Designing a small binder for a tubulin GTPase domain

A backbone hydrogen bond is worth little if water can make it just as well. That is the problem at this site on a Tubulin/FtsZ GTPase domain-containing protein from Euteleostomi, where a strand lies beside helices bearing both greasy and charged side chains. A binder has to shield the greasy ones while repaying the polar groups for the water they lose.

Target sequence: MREIVHIQAGQCGNQIGAKFWEVISDEHGIDPTGTYHGDSDLQLDRISVYYNEATGGKYVPRAILVDLEPGTMDSVRSGPFGQIFRPDNFVFGGWNKALVTV

Starting binder, 64 residues: RRIIIIVNADGASSEEEIERILQEHLRKTREAEDILLNGDDDDDPEIIQITASSDEILRLLLNQ

Every structure and binding outcome here is computed, and none is measured. Each round mutates the parent, meaning the best binder so far, and is compared with it.

At the start, the binder's N-terminal stretch pairs with the target's strand from Glu3 to Ala9. Its first helix lies across target Ile16, Phe20 and Tyr50.

Q: Are arginine 2 to tyrosine and leucine 61 to phenylalanine bad news for binding?

A: No, the prediction is neutral, so the parent stays. Binder Tyr2 gives up arginine's salt bridge to target Glu3, but also escapes the like charge of target Arg62, which may compensate. In the second helix, Phe61 keeps target Ile7 and trades Trp95 for Leu99.

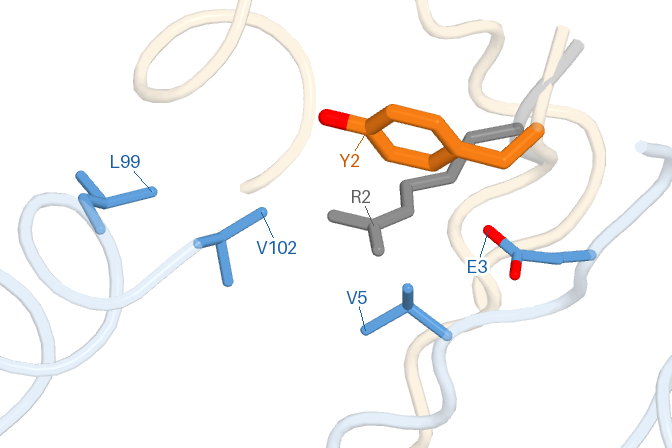
Arginine 2 to tyrosine near target Glu3 and Val5, with the old side chain gray, the new one orange and target residues blue. Only one of the repeated predictions is pictured each time, with dashes for its possible hydrogen bonds; a bond that most other predictions lack is treated as absent in the text.

Q: Do arginine 2 to asparagine, alanine 9 to leucine, glutamate 33 to lysine and glycine 39 to phenylalanine make a stronger binder?

A: No, a weaker one is predicted. On the first helix, Glu33 forms a salt bridge with target Arg46 and hydrogen-bonds to Tyr50. Lysine loses both and sets positive against positive, a plausible cost. The pose also shifts and Asn2 loses its contacts, so blame is hard to assign.

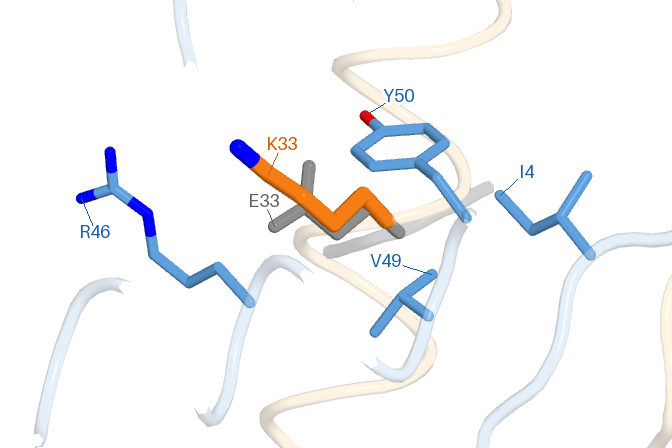
Glutamate 33 to lysine beside target Arg46, Val49 and Tyr50.

Q: Which way does binding move with alanine 12 to tyrosine and leucine 22 to glutamine?

A: Neither way, by prediction. Binder Tyr12 only grazes target Cys12, where alanine sits snugly. Gln22 retains leucine's contacts with target Ile16 and Lys19 but loses Phe20. Its carbon stem may do enough of leucine's job.

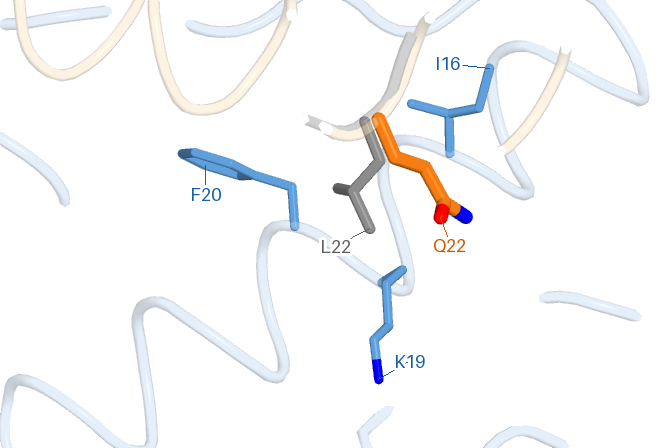
Leucine 22 to glutamine near target Ile16, Lys19 and Phe20.

Q: Do isoleucine 4 to valine, alanine 9 to leucine, glutamate 15 to alanine and glutamate 33 to tryptophan hurt?

A: Yes, predicted binding suffers badly. The variant has no reliable placement on the target, so its contacts cannot be read. Removing both glutamates forfeits the parent's salt bridges to target Lys19 and Arg46, which may contribute.

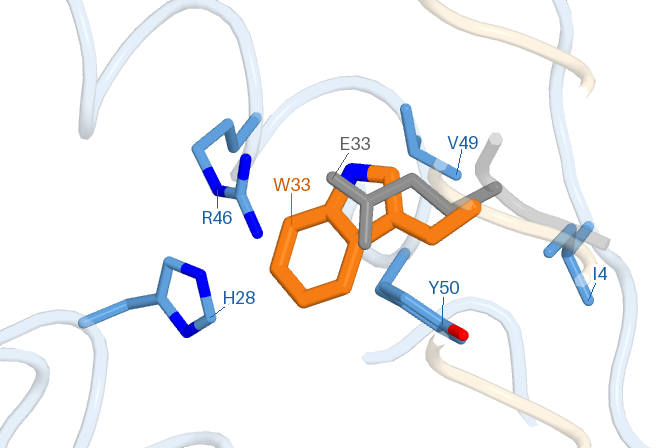
Glutamate 33 to tryptophan with target Arg46, Val49 and Tyr50.

Q: Is binding stronger with arginine 2 to lysine, glutamate 15 to asparagine, glutamate 33 to histidine and glutamine 64 to aspartate?

A: No, it is computed to be weaker. Binder His33 preserves the hydrogen bond to target Tyr50, and Asp64 finds target Asn96. However, the salt bridges to target Glu3, Lys19 and Arg46 all disappear, suggesting that charge pairing matters collectively.

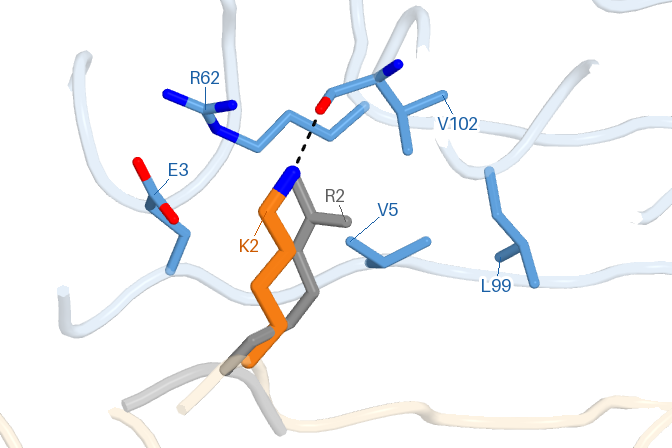
Arginine 2 to lysine near target Glu3, Val5 and Val102.

Q: Where do valine 7 to arginine and asparagine 8 to aspartate take binding?

A: Predicted binding stays about level. Both positions leave the interface, including Val7's backbone bonds to target Ile7 and Ala9. The pose shifts, and binder Gly39 and Asp44 pick up target Arg2. The N-terminal pairing therefore seems replaceable.

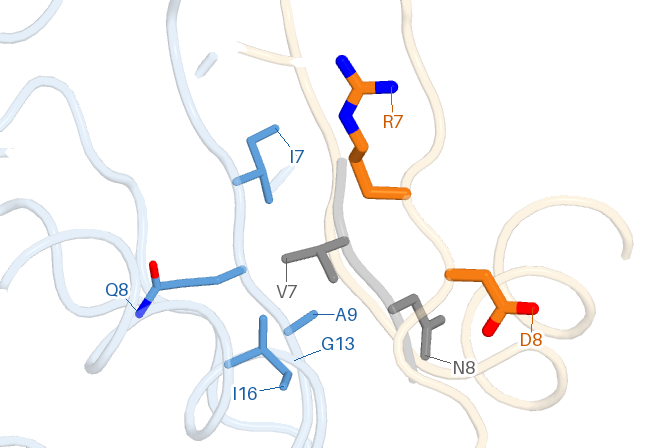
Valine 7 to arginine and asparagine 8 to aspartate, with target Ile7, Gln8 and Ala9.

Q: Are isoleucine 4 to proline and histidine 25 to tyrosine bad news?

A: No, predicted binding rises, and this variant becomes the parent. On the first helix, His25 touches only target Phe20. The larger Tyr25 also reaches Ile16 and hydrogen-bonds to His6, a suitable use of a ring with a polar tip.

Pro4 loses its contact with target Ile7. The pose shifts, and the binder's second strand takes over the pairing, with Ile47 bonding to target Val5. Proline lacks a backbone NH and may discourage the old arrangement, but neither mutation is tested alone.

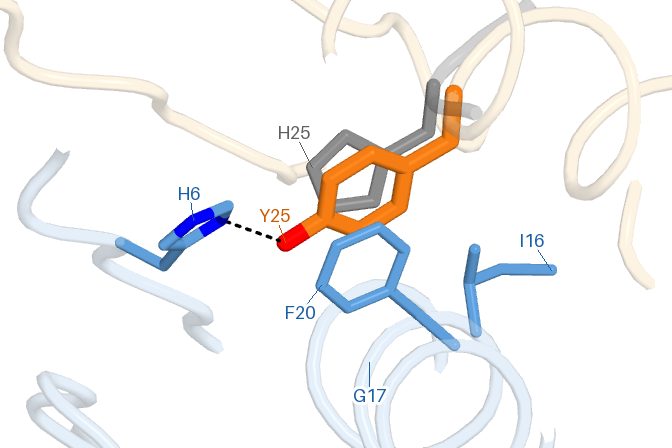
Histidine 25 to tyrosine among target His6, Ile16 and Phe20.

Q: Do aspartate 43 to glutamine and isoleucine 48 to proline strengthen binding?

A: No, the modelled binding is weaker. Loop position 43 has no lasting contact either way. Ile48, in the second strand, rests against target Ile7, whereas proline does not, and the binder's N terminus returns to target Glu3. Proline probably disrupts the new pairing.

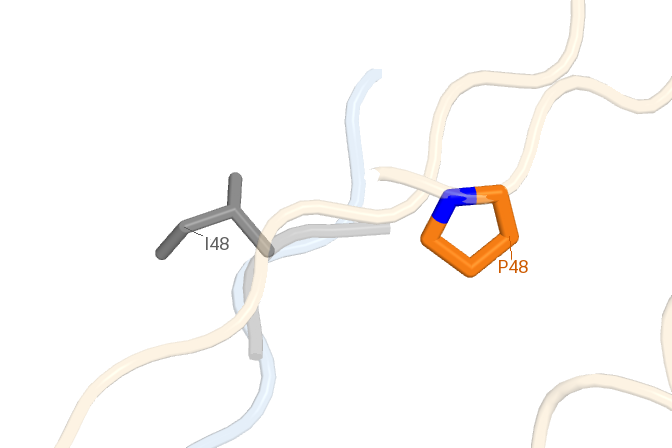
Isoleucine 48 to proline, with the old binder laid onto the new pose and no target residue close enough to draw.

Q: Which direction follows glutamate 15 to tryptophan, tyrosine 25 to phenylalanine, alanine 52 to phenylalanine and leucine 60 to valine?

A: Sharply downward, in the prediction. Binder Trp15 touches target Lys19 but cannot form a salt bridge, and Phe25 lacks the hydroxyl that bonds to target His6. Phe52 loses target Trp95, while Val60 loses Leu99. Any of these losses could contribute.

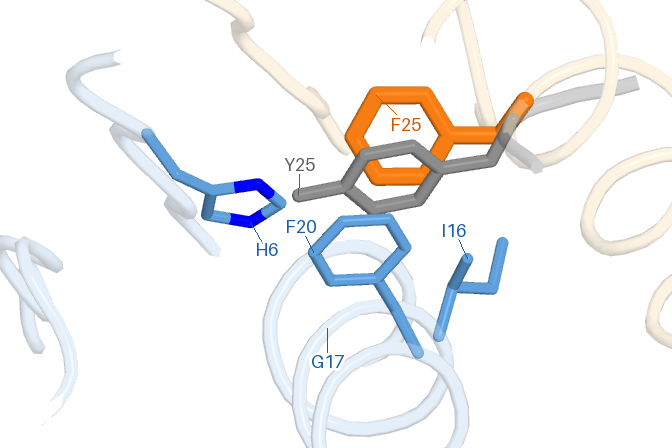
Tyrosine 25 to phenylalanine near target His6, Ile16 and Phe20.

Q: Does binding suffer with isoleucine 18 to arginine and isoleucine 48 to proline?

A: Yes, it is expected to fall. On the first helix, Arg18 exchanges packing against target Lys19 for a hydrogen bond to Gln15. Pro48 again loses target Ile7, and the N terminus again moves in. That repetition points toward the proline.

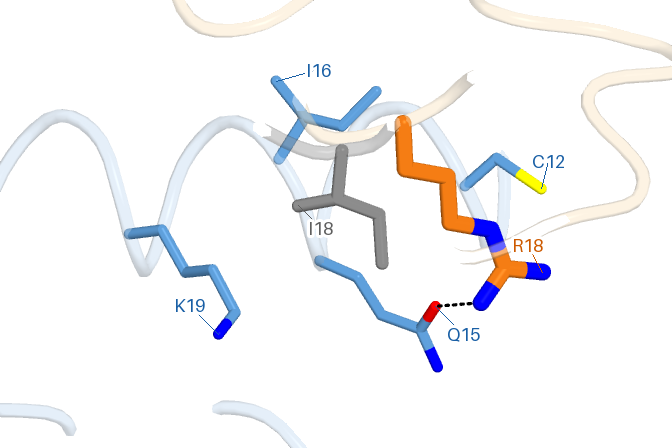
Isoleucine 18 to arginine beside target Gln15, Ile16 and Lys19.

Q: Is the variant with threonine 29 to serine, glutamate 46 to isoleucine, isoleucine 47 to valine and isoleucine 57 to phenylalanine stronger?

A: Yes, it is predicted to be stronger and becomes the parent. Binder Ser29 keeps target Phe20 and turns a packing contact with Tyr50 into a hydrogen bond. The strand pairing slides: Ile46, replacing an unengaged glutamate, makes backbone bonds to target Glu3 and Val5, while Val47 moves to Ile7. Phe57 makes no lasting contact.

Isoleucine favors strands and puts no negative charge near target Glu3, which may help, though the credit belongs to the set.

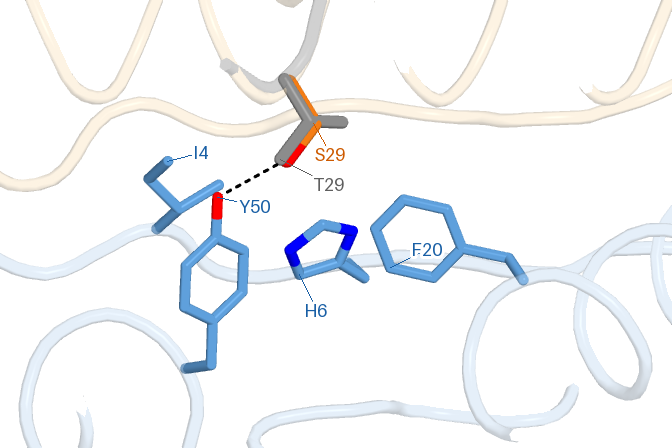
Threonine 29 to serine near target Phe20 and Tyr50.

Q: How does binding respond to aspartate 43 to arginine and phenylalanine 57 to glutamine?

A: It shows no real predicted change, and the parent stays. Binder Arg43 adds a backbone bond to target Met1, which aspartate only brushes. Position 57 stays off the target. An extra bond at a loose chain end may be worth little.

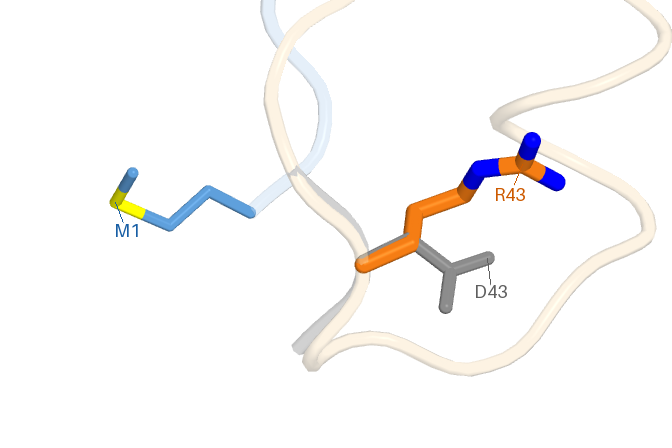
Aspartate 43 to arginine beside target Met1.

Q: Are aspartate 43 to glutamine and glutamine 49 to glycine bad for binding?

A: No, computed binding improves, and both are carried forward. Binder Gln43 only skims target Met1 and Arg2. In the strand, Gly49 largely gives up glutamine's contact with target Ile7, which Phe57 now touches, and binder Thr51 loses target Ala9. These contacts do not clearly explain the gain.

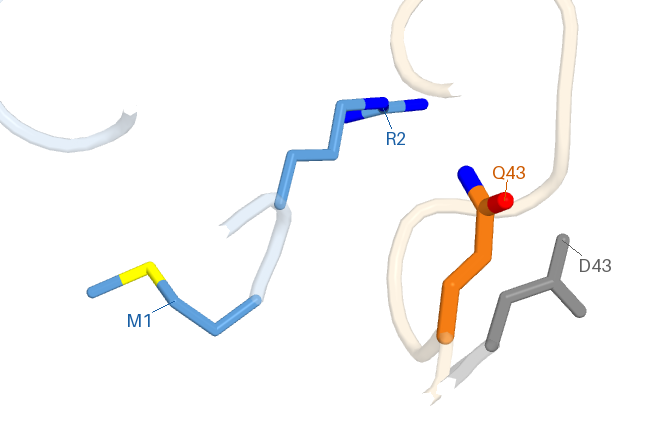
Aspartate 43 to glutamine near target Met1 and Arg2.

Q: Do leucine 22 to valine, arginine 30 to glycine, leucine 36 to arginine and aspartate 41 to glutamate give a stronger binder?

A: No, a far weaker one is predicted, with no dependable pose. In the parent, Leu22 covers target Phe20, Arg30 pairs with target Glu27, and Leu36 and Asp41 both hold target Arg2. Glycine may loosen the helix, and Arg36 could repel Arg2, but the effects cannot be separated.

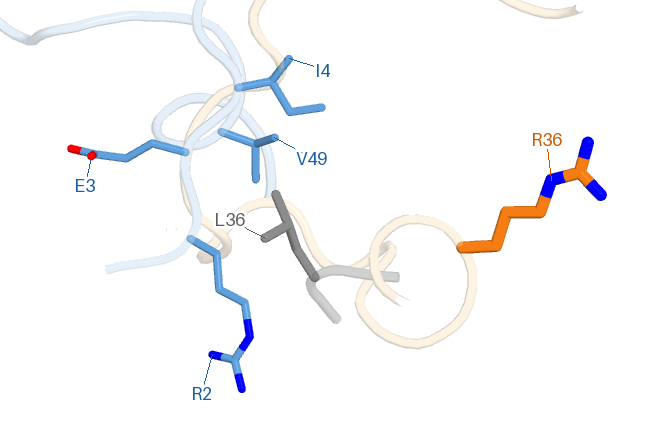
Leucine 36 to arginine, laid onto the earlier design's pose, with target Arg2, Glu3 and Ile4.

Q: Which way do alanine 32 to serine and valine 47 to leucine push binding?

A: Downward, according to the prediction. Binder Ser32 still touches target Ile4, but brings a hydroxyl to a greasy neighbor. Leu47 contacts target Val5 instead of Ile7 and favors strands less than valine does. Either could be the cost.

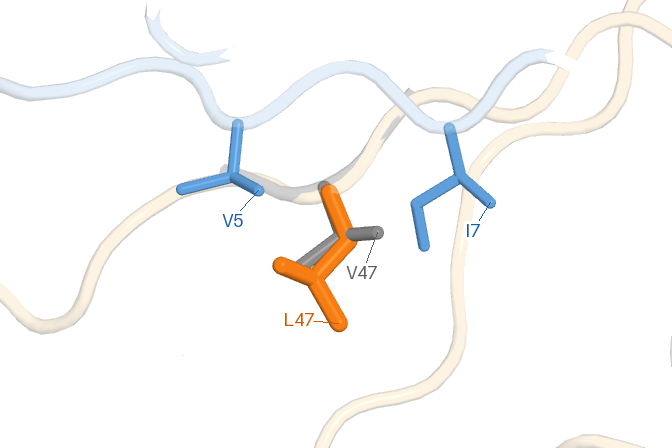
Valine 47 to leucine with target Val5 and Ile7.

Q: Do proline 45 to isoleucine and leucine 60 to alanine hurt?

A: Yes, predicted binding drops steeply. Pro45 rests against target Glu3, which isoleucine hardly reaches, and binder Gly39 and Asp41 lose their backbone bonds to target Arg2 and Met1. Proline may hold this loop in shape. Leu60 has little target contact, so any harm from alanine may come through the binder's own fold.

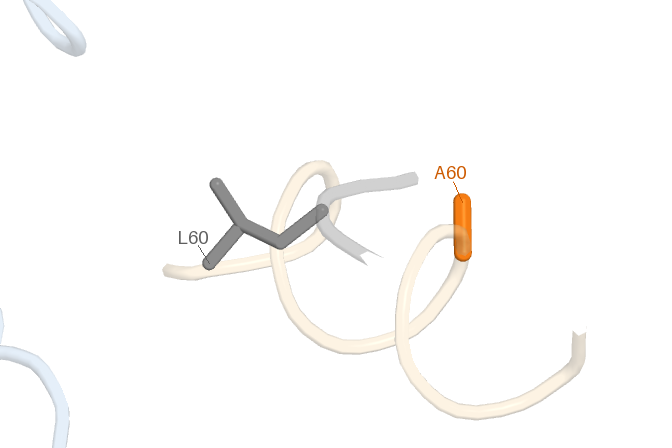
Leucine 60 to alanine, with the old binder laid onto the new pose and no target residue close enough to draw.

Q: Is binding stronger with isoleucine 18 to arginine, glutamine 43 to glutamate, valine 47 to isoleucine and isoleucine 50 to lysine?

A: No, it is modelled as much weaker. Binder Ile50 makes backbone bonds to target Ile7 and Ala9 and nestles against Gln8, Gly13 and Ile16. Lys50 keeps none of this, Ile47 also disengages, and the N terminus returns to target Glu3. Arg18 again finds target Gln15. A charge in Ile50's sheltered spot is a likely culprit, though it is not tested alone.

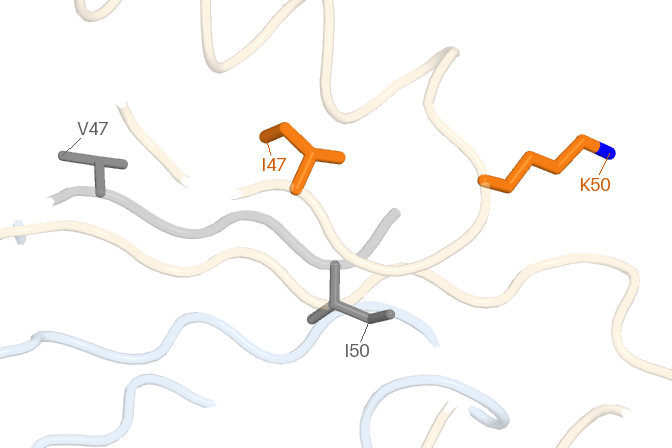
Isoleucine 50 to lysine and valine 47 to isoleucine, with the old binder laid onto the new pose and no target residue close enough to draw.

The best design is the parent from round 13, predicted to bind far better than the start and with a confidently modelled interface. It carries Pro4, Tyr25, Ser29, Gln43, Ile46, Val47, Gly49 and Phe57.

Final sequence: RRIPIIVNADGASSEEEIERILQEYLRKSREAEDILLNGDDDQDPIVIGITASSDEFLRLLLNQ

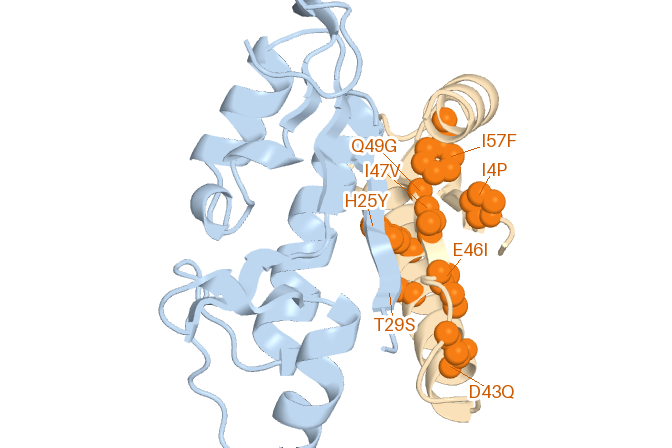
The final complex, with the target pale blue, the binder pale orange and side chains that differ from the start as orange spheres.

For this target, the predictions favor a binder strand paired along target Glu3 to Ala9, with isoleucines at binder positions 46, 48 and 50 and valine at 47. Pro45 and Asp41 lead into it, the aspartate pairing with target Arg2.

They also favor a helix that covers target Ile16, Phe20 and Ile4 with nonpolar side chains such as Leu22, Leu26, Ala32 and Leu36, although glutamine at 22 is tolerated. Its polar groups need matching partners: binder Tyr25 with target His6, Ser29 with Tyr50, Arg30 with Glu27, and Glu33 with Arg46 and Tyr50.

The predictions argue against proline within the pairing strand, a charge at binder position 50, and giving up the negative charge at 33. Every variant combines mutations, so these preferences for individual residues remain inferences.